# Reviewing a minibinder against a bacterial hemerythrin-like protein

The binder covers a mostly helical face of a bacterial hemerythrin-like domain-containing protein. A loop rich in glycine and proline leads into a helix with both hydrophobic and charged side chains, and a further helical stretch completes the site.

Target: MAELSFVSLLDIHKVLKELFLQHQESLLDGDLTRGAERLEEFERNLLRHIRDEEDLLLPVYVRAGAIPGGPPVLFTGEHKRMQELLAGFKQTLSSLAQTPDGRKRGILWLLDRQATFKNLMEHHDLREANILYPALDRVTSEAERREILGRCGPGSR

Starting binder: SSEEEERKKKIIKIMRILDKLYAYIMKKYDEVADDDDGDEDEVEILAKILDLIMDIIFALMKLL

In silico complex, binder last:
């Protein structure tokens, strides 16, 4: 049997990355309706990941003490910035749907703005993979990991 | 080696300073962003500073 590890949560990062790519592909197709639907799907999955991290992981993570690059406020600050950027994308997409002229340029503008969000996501993912998840493994028993991971995400690996 | 361990200690010390700076800038960002009279240009500058600090921290991690 493979040992349980919080690193398994990186599979959620793959799902999030794919969902955001599908949103961007819809934008490239000029399909703003599908683009909006894909963004909502991405948002639902991101918010669940954020809630699991803040409600289930961070309270246990504090057992690890001070870790360079990993104060809890960095994680919650990144979560706040992600949500603020997402709200902006939703607003922009709604505006583009109401303005038929100039949509191609509007889509290019939105995609350019999304580069900042993708960079933030990558930094956040690296912080989780290199700091949060290994620290959680160090400060939990296998029984605790099974309990906590069983409560995260959709419930399957 | 003792020289390699001393280098790593210095990098960790720098990262801890950067963690404190990040938390300070984050607090300022939240204060300005939540203030109805807050300066939108200042919010943008603070956000850019936060991004740069994150890049430096991750670059330093690669040296450990």
């Amino acid at each position: 049997m493979a040992e349980l590890s919080f690193v398994s949560l990186l599979d959620i990062h793959k799902v999030l990355k794919e969902l955001f790519l599908q949103h961007q592909e819809s934008l490239l197709d000029g399909d703003l309706t599908r683009g909006a639907e894909r963004l909502e799907e991405f948002e639902r999955n991101l918010l669940r990941h954020i809630r699991d991290e803040e409600d289930l992981l961070l309270p246990v993570y504090v057992r690890a003490g001070a870790i360079p690059g990993g104060p809890p406020v960095l994680f919650t600050g990144e979560h706040k910035r992600m949500q603020e950027l997402l709200a902006g994308f939703k607003q922009t997409l709604s505006s583009l749907a109401q303005t038929p002229d100039g949509r191609k340029r509007g889509i290019l503008w939105l995609l350019d703005r999304q580069a900042t969000f993708k960079n933030l996501m990558e930094h956040h993912d690296l912080r989780e993979a290199n700091i949060l998840y290994p620290a959680l493994d160090r400060v939990t028993s296998e029984a605790e990991r099974r309990e906590i991971l069983g409560r995260c995400g959709p419930g399957s690996r | 080696s003792s020289e390699e361990e001393e280098r790593k200690k210095k990098i960790i010390k720098i990262m801890r300073i950067l963690d404190k700076l990040y938390a300070y800038i984050m607090k300022k960002y939240d204060e300005v962003a939540d203030d109805d009279d807050g300066d939108e240009d200042e919010v943008e500058i603070l956000a850019k500073i936060l991004d740069l600090i994150m890049d430096i921290i991750f670059a330093l991690m690669k040296l450990l």

All structures and changes in binding described here come from computation, not experiment. Each trial alters one residue of the parent, the best design so far. The first parent is the starting binder, a 64-residue helical design that the modelling cannot place reliably on the target.

## Trial 1: binder position 55

Changing aspartate 55 to glutamate, in the binder's second helix, is predicted to impair binding. The side chain keeps its charge and gains reach, but neither version docks convincingly, so no contact explains the difference.

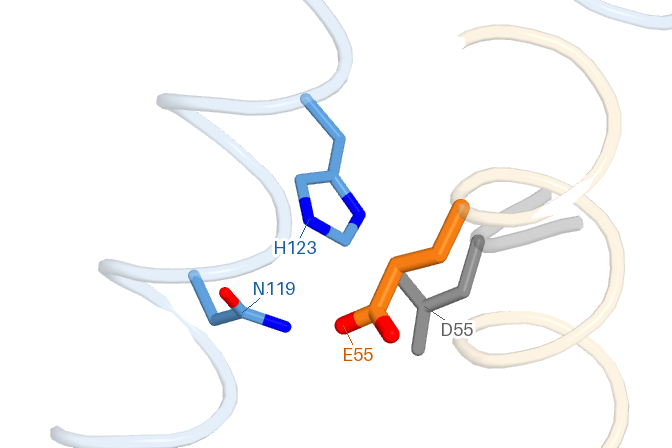
Aspartate 55 (gray) to glutamate (orange), with target residues Asn119 and His123 (blue). Dashes in these pictures mark polar contacts in a single prediction; the description keeps to bonds found in a majority of the models.

## Trial 2: binder position 55

Aspartate 55 to histidine is also predicted to weaken binding. A largely neutral ring replaces the acid, and the binder's placement remains uncertain.

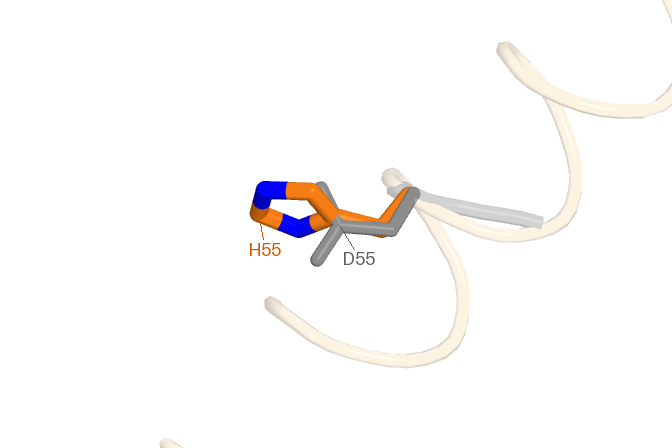
Aspartate 55 to histidine, with the old binder overlaid on the new pose and no target residue near enough to draw.

## Trial 3: binder position 12

Isoleucine 12 to tyrosine, in the first helix, leaves predicted binding about the same. The larger, aromatic side chain does not settle the binder on the target, and the parent stays.

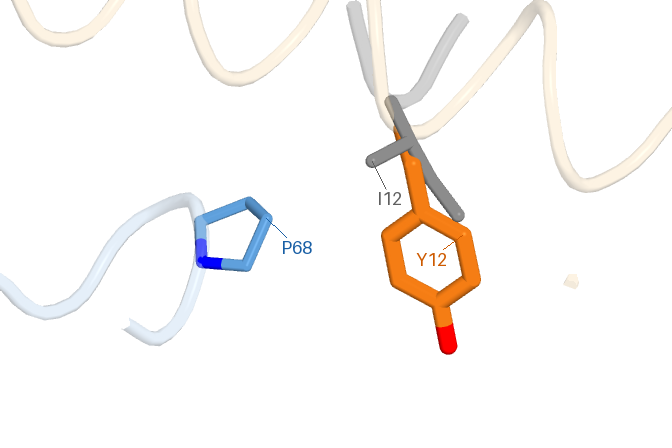
Isoleucine 12 to tyrosine, beside target Pro68.

## Trial 4: binder position 19

Replacing aspartate 19 with leucine is predicted to impair binding. This first-helix position loses its charge and its ability to accept hydrogen bonds, though without a dependable pose neither can be blamed.

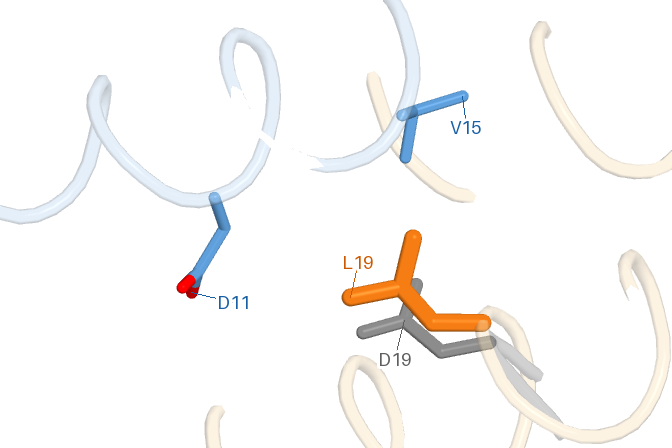
Aspartate 19 to leucine, with target Asp11 and Val15 and the old binder overlaid on the new pose.

## Trial 5: binder position 54

With methionine 54 changed to tyrosine, predicted binding is essentially unchanged. Methionine has no reliable contacts for comparison, but this second-helix tyrosine hydrogen-bonds to the target's Glu78 and rests against Glu78, Leu120 and Arg127. Plausible contacts do not by themselves make a better design, and the change is dropped.

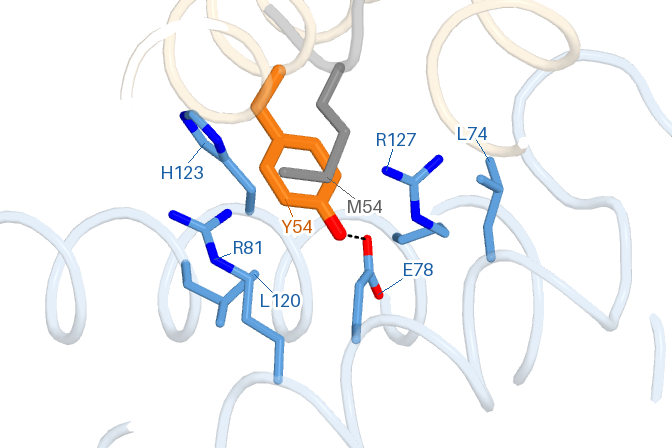
Methionine 54 to tyrosine, among target residues including Glu78, Leu120 and Arg127.

## Trial 6: binder position 47

Alanine 47 to proline is predicted to impair binding. Proline lacks the backbone NH used in helical hydrogen bonding and may distort the second helix. The docking is too uncertain to confirm this.

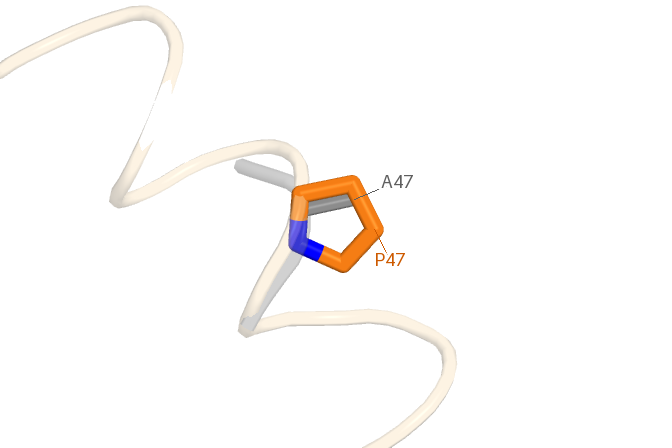
Alanine 47 to proline, with the old binder overlaid on the new pose and no target residue within drawing range.

## Trial 7: binder position 19

Changing aspartate 19 to asparagine lowers predicted binding. The amide keeps nearly the same shape while removing the charge, but there is again no trustworthy interface in which to find a cause.

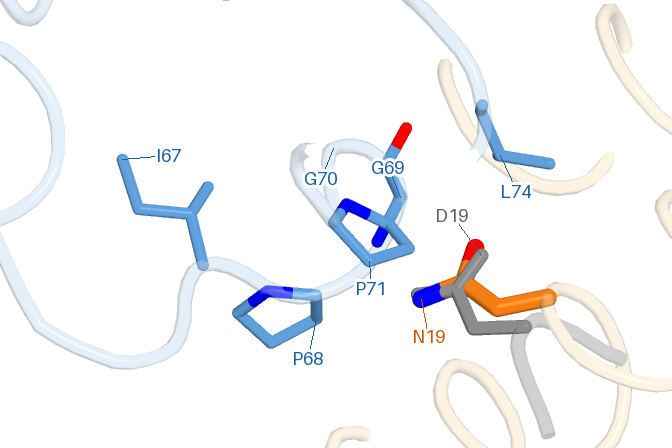
Aspartate 19 to asparagine, with the target loop from Ile67 to Pro71, and Leu74.

## Trial 8: binder position 55

Aspartate 55 to tyrosine is expected to impair binding. Like histidine, it exchanges a small acid for a ring and leaves the binder without a well-defined position. The starting binder remains the parent.

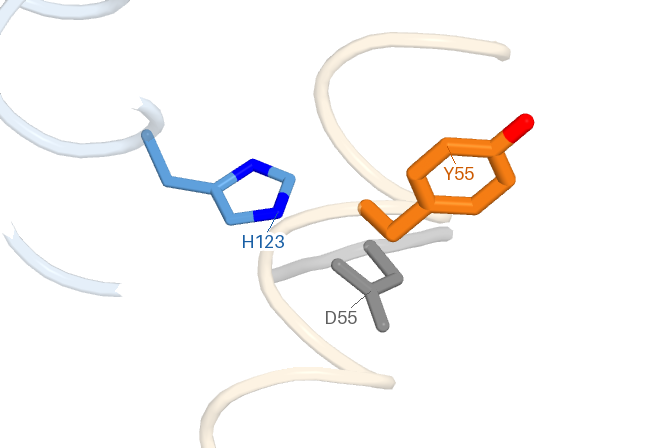
Aspartate 55 to tyrosine, near target His123.

## Trial 9: binder position 54

Methionine 54 to alanine is predicted to improve binding greatly, and this design becomes the parent. The binder now has a defined pose, with the alanine's methyl group against the target's His123.

The likely benefit is room: a very small side chain could let the second helix lie close to the target. Tyrosine finds contacts of its own here, but its bulk may prevent the same fit.

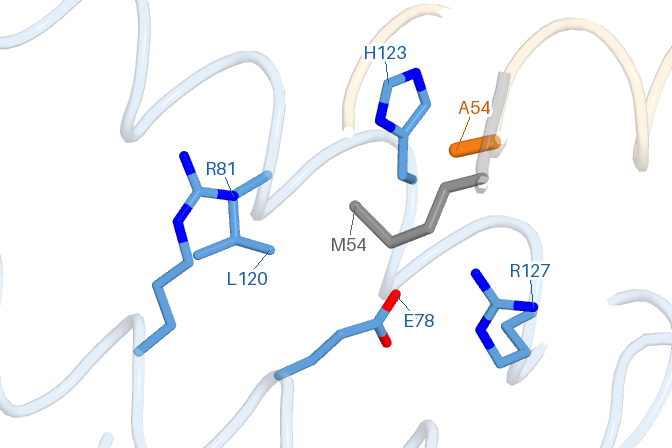
Methionine 54 to alanine, among target Glu78, Arg81, Leu120, His123 and Arg127.

## Trial 10: binder position 12

Isoleucine 12 to lysine makes little difference to predicted binding, so the parent is kept. Both side chains touch the target's Pro68, and binder Met26 picks up a contact with target Glu78. Lysine's hydrocarbon stem can probably stand in for isoleucine against the proline ring.

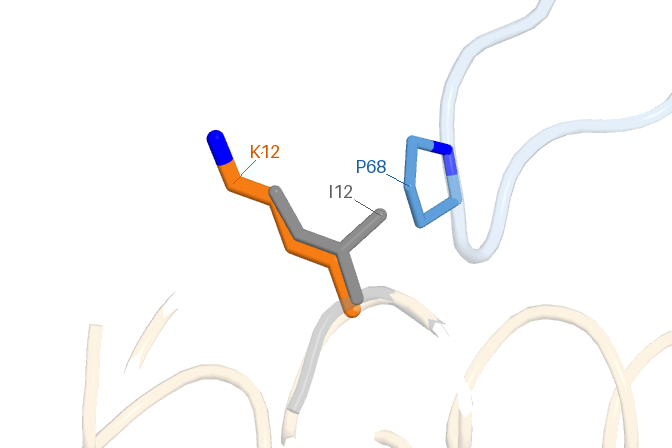
Isoleucine 12 to lysine, beside target Pro68.

## Trial 11: binder position 22

Changing tyrosine 22 to isoleucine is predicted to impair binding severely. The first-helix tyrosine lies against the target's Leu74 and Glu78 and hydrogen-bonds to the latter, whereas isoleucine reaches only Leu74.

Binder Asp19 and Met26 also lose Leu74, and Asp19 shifts its packing from target Gly69 to Pro68. A new hydrogen bond from binder Tyr29 to target Glu84 does not compensate. The broad ring probably helps seat the whole helix.

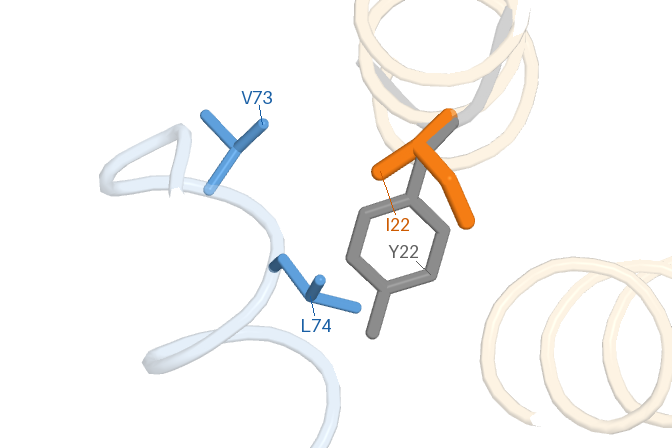
Tyrosine 22 to isoleucine, with target Val73 and Leu74 and the old binder overlaid on the new pose.

## Trial 12: binder position 19

Aspartate 19 to serine leaves predicted binding roughly level and is not carried forward. Aspartate hydrogen-bonds to the backbone of target Gly69 and touches Gly69, Pro71 and Leu74, while serine retains only Pro71.

Other changes may offset this. Binder Tyr22 moves from target Glu78 onto Val73 and Gly77, and binder Tyr29 hydrogen-bonds to target Glu84, although binder Met26 leaves target Leu74. Neither the Gly69 nor the Glu78 hydrogen bond appears indispensable.

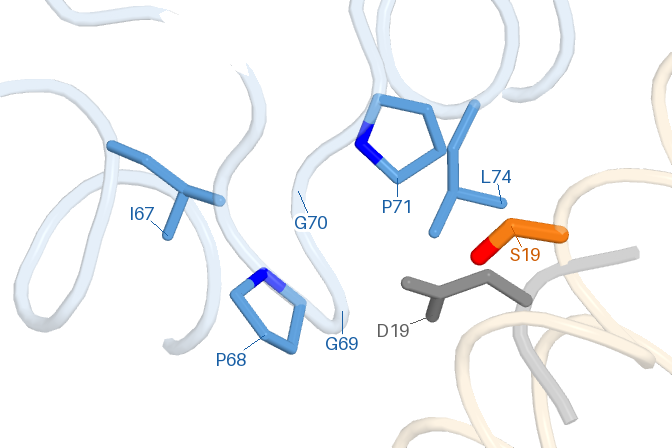
Aspartate 19 to serine, with the target loop from Ile67 to Pro71, and Leu74.

## Trial 13: binder position 54

Alanine 54 to valine brings a large predicted loss of binding. Valine still meets the target's His123, but binder Met26 loses target Leu74 and binder Met61 loses target Asn130. Losses on both helices suggest that even this modest branched side chain wedges the binder out of position.

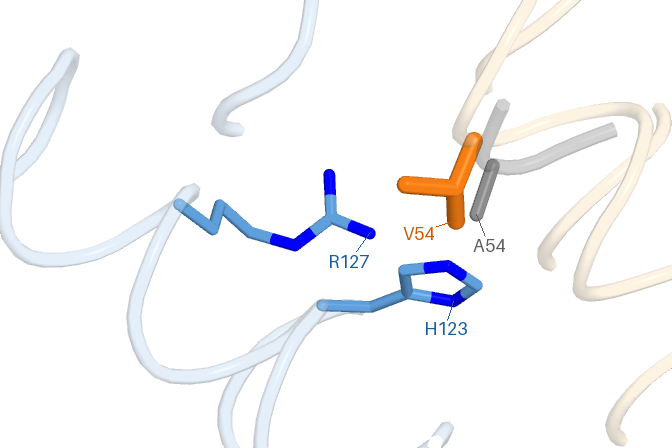
Alanine 54 to valine, with target His123 and Arg127.

## Trial 14: binder position 55

Aspartate 55 to glutamate, now alongside Ala54, is predicted to improve binding and gives the new parent. Aspartate hydrogen-bonds to the target's His123, whereas the longer glutamate lies against it.

The first helix adjusts too. Binder Tyr22 gains target Val73 and Gly77 while losing its hydrogen bond to Glu78. Binder Met26 gains Val73, and binder Asp19 gives up packing against Gly69 and Leu74.

The same change is unfavorable in trial 1, where the only difference is Met54. Glutamate's extra length probably helps only once its neighbor lets the helix settle.

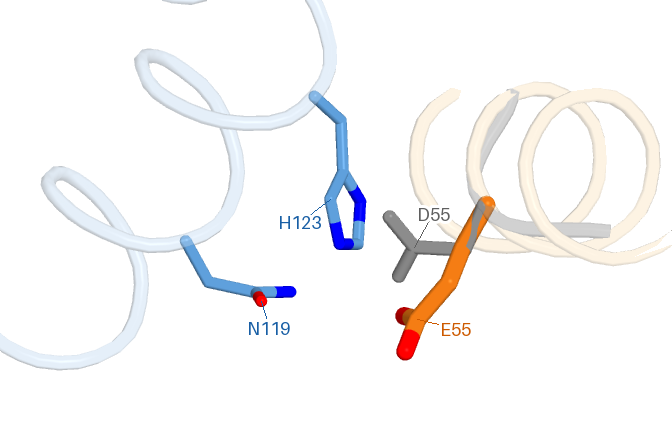
Aspartate 55 to glutamate, with target Asn119 and His123 and the old binder overlaid on the new pose.

## Trial 15: binder position 19

Lengthening the side chain by changing aspartate 19 to glutamate is predicted to impair binding. Both acids hydrogen-bond to the target's Gly69 backbone and touch Pro71, so the cost seems to lie elsewhere.

Binder Arg16, Met26 and Ile57 lose target Pro68, Val73 and Gly69, respectively. Binder Ala54 gains target Glu78, and binder Glu55 hydrogen-bonds to target Asn119. The longer acid may keep its hold on the loop only by displacing the binder.

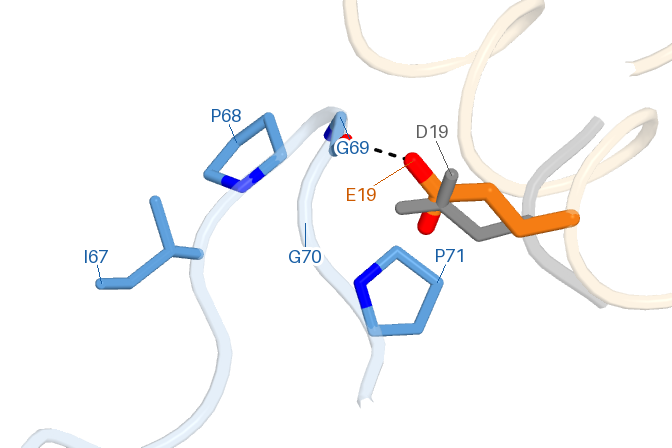
Aspartate 19 to glutamate, with the target loop from Ile67 to Pro71.

## Trial 16: binder position 30

Aspartate 30 to glutamate has no clear effect on predicted binding, and the parent stands. The first-helix aspartate forms a salt bridge with the target's Lys80, which glutamate only grazes, while binder Ala54 gains a contact with target Glu78. The salt bridge may contribute little, as is common for exposed charge pairs.

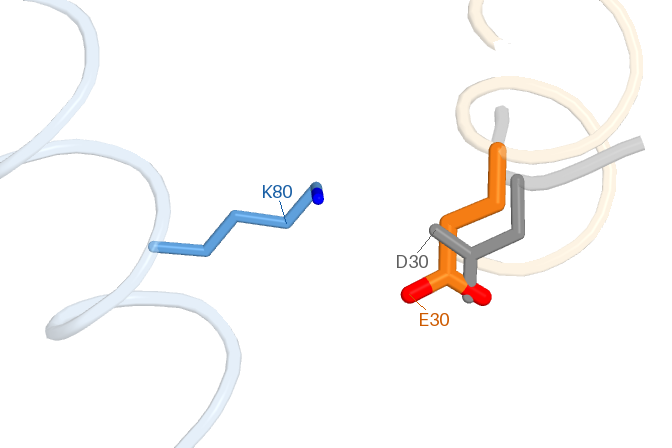
Aspartate 30 to glutamate, near target Lys80.

## Trial 17: binder position 26

With methionine 26 changed to tyrosine, predicted binding holds about steady. The ring keeps methionine's contacts with the target's Val73 and Gly77 and extends to Lys80. Binder Glu55 trades its packing on target His123 for hydrogen bonds to His123 and Asn119. Either large side chain seems able to cover this patch, and methionine stays.

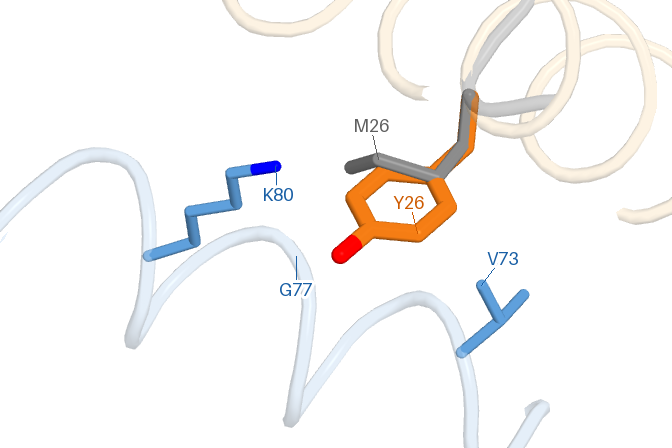
Methionine 26 to tyrosine, with target Val73, Gly77 and Lys80.

## Trial 18: binder position 16

Changing arginine 16 to valine is predicted to impair binding sharply. Both residues touch the target's Pro68, so the local contact does not explain the result. Farther away, binder Tyr22, Met26 and Ile57 lose target Gly77, Val73 and Leu74, respectively. Valine is shorter and less suited to helices, which may disturb the first helix and the overall fit.

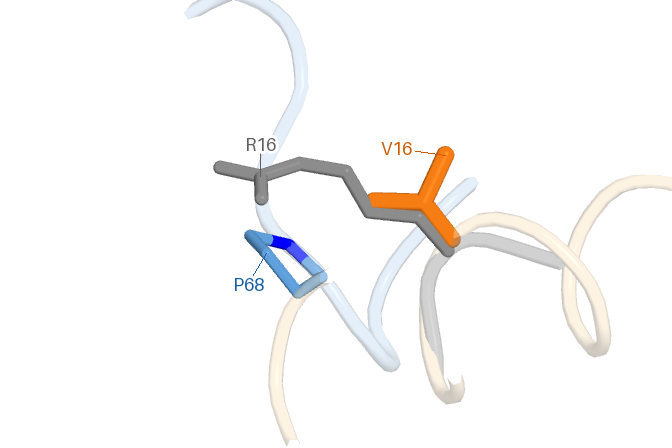
Arginine 16 to valine, beside target Pro68.

## What the target wants from a binder

The best design comes from trial 14 and carries methionine 54 to alanine and aspartate 55 to glutamate. It is predicted to bind far better than the start, with a confidently modelled interface.

Final binder: SSEEEERKKKIIKIMRILDKLYAYIMKKYDEVADDDDGDEDEVEILAKILDLIAEIIFALMKLL

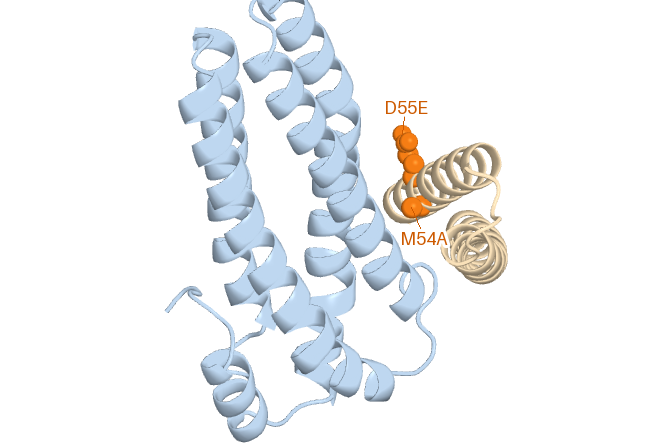
The final complex, with the target pale blue, the binder pale orange and the side chains that differ from the start as orange spheres.

On the second helix, the predictions favor alanine at position 54, whose backbone hydrogen-bonds to target Arg127. Methionine, tyrosine and valine all appear too bulky. With alanine in place, glutamate is preferred to aspartate at 55, against target His123.

On the first helix, they favor tyrosine at 22, over target Val73, Leu74 and Gly77, and arginine at 16, by Pro68. The branched replacements, isoleucine and valine respectively, are ones to avoid. Position 19 suits a short polar residue, aspartate or serine, beside the target loop. Glutamate fares worse there, as do leucine and asparagine, though those two are tried only on the poorly docked start. Positions 12, 26 and 30 tolerate the alternatives tried.

Binder Ile57, Phe58 and Met61 supply hydrophobic cover for target Leu74, Leu126 and Ile131. Binder Asp51 pairs with target Arg81, Tyr29 hydrogen-bonds to Glu84, and Met15 rests on Pro68. No trial varies these residues, so their importance is untested. Binder Ala47 also meets target Arg81, and proline is disfavored there.

Overall, the predictions favor a close fit of both helices over added bulk or any single hydrogen bond.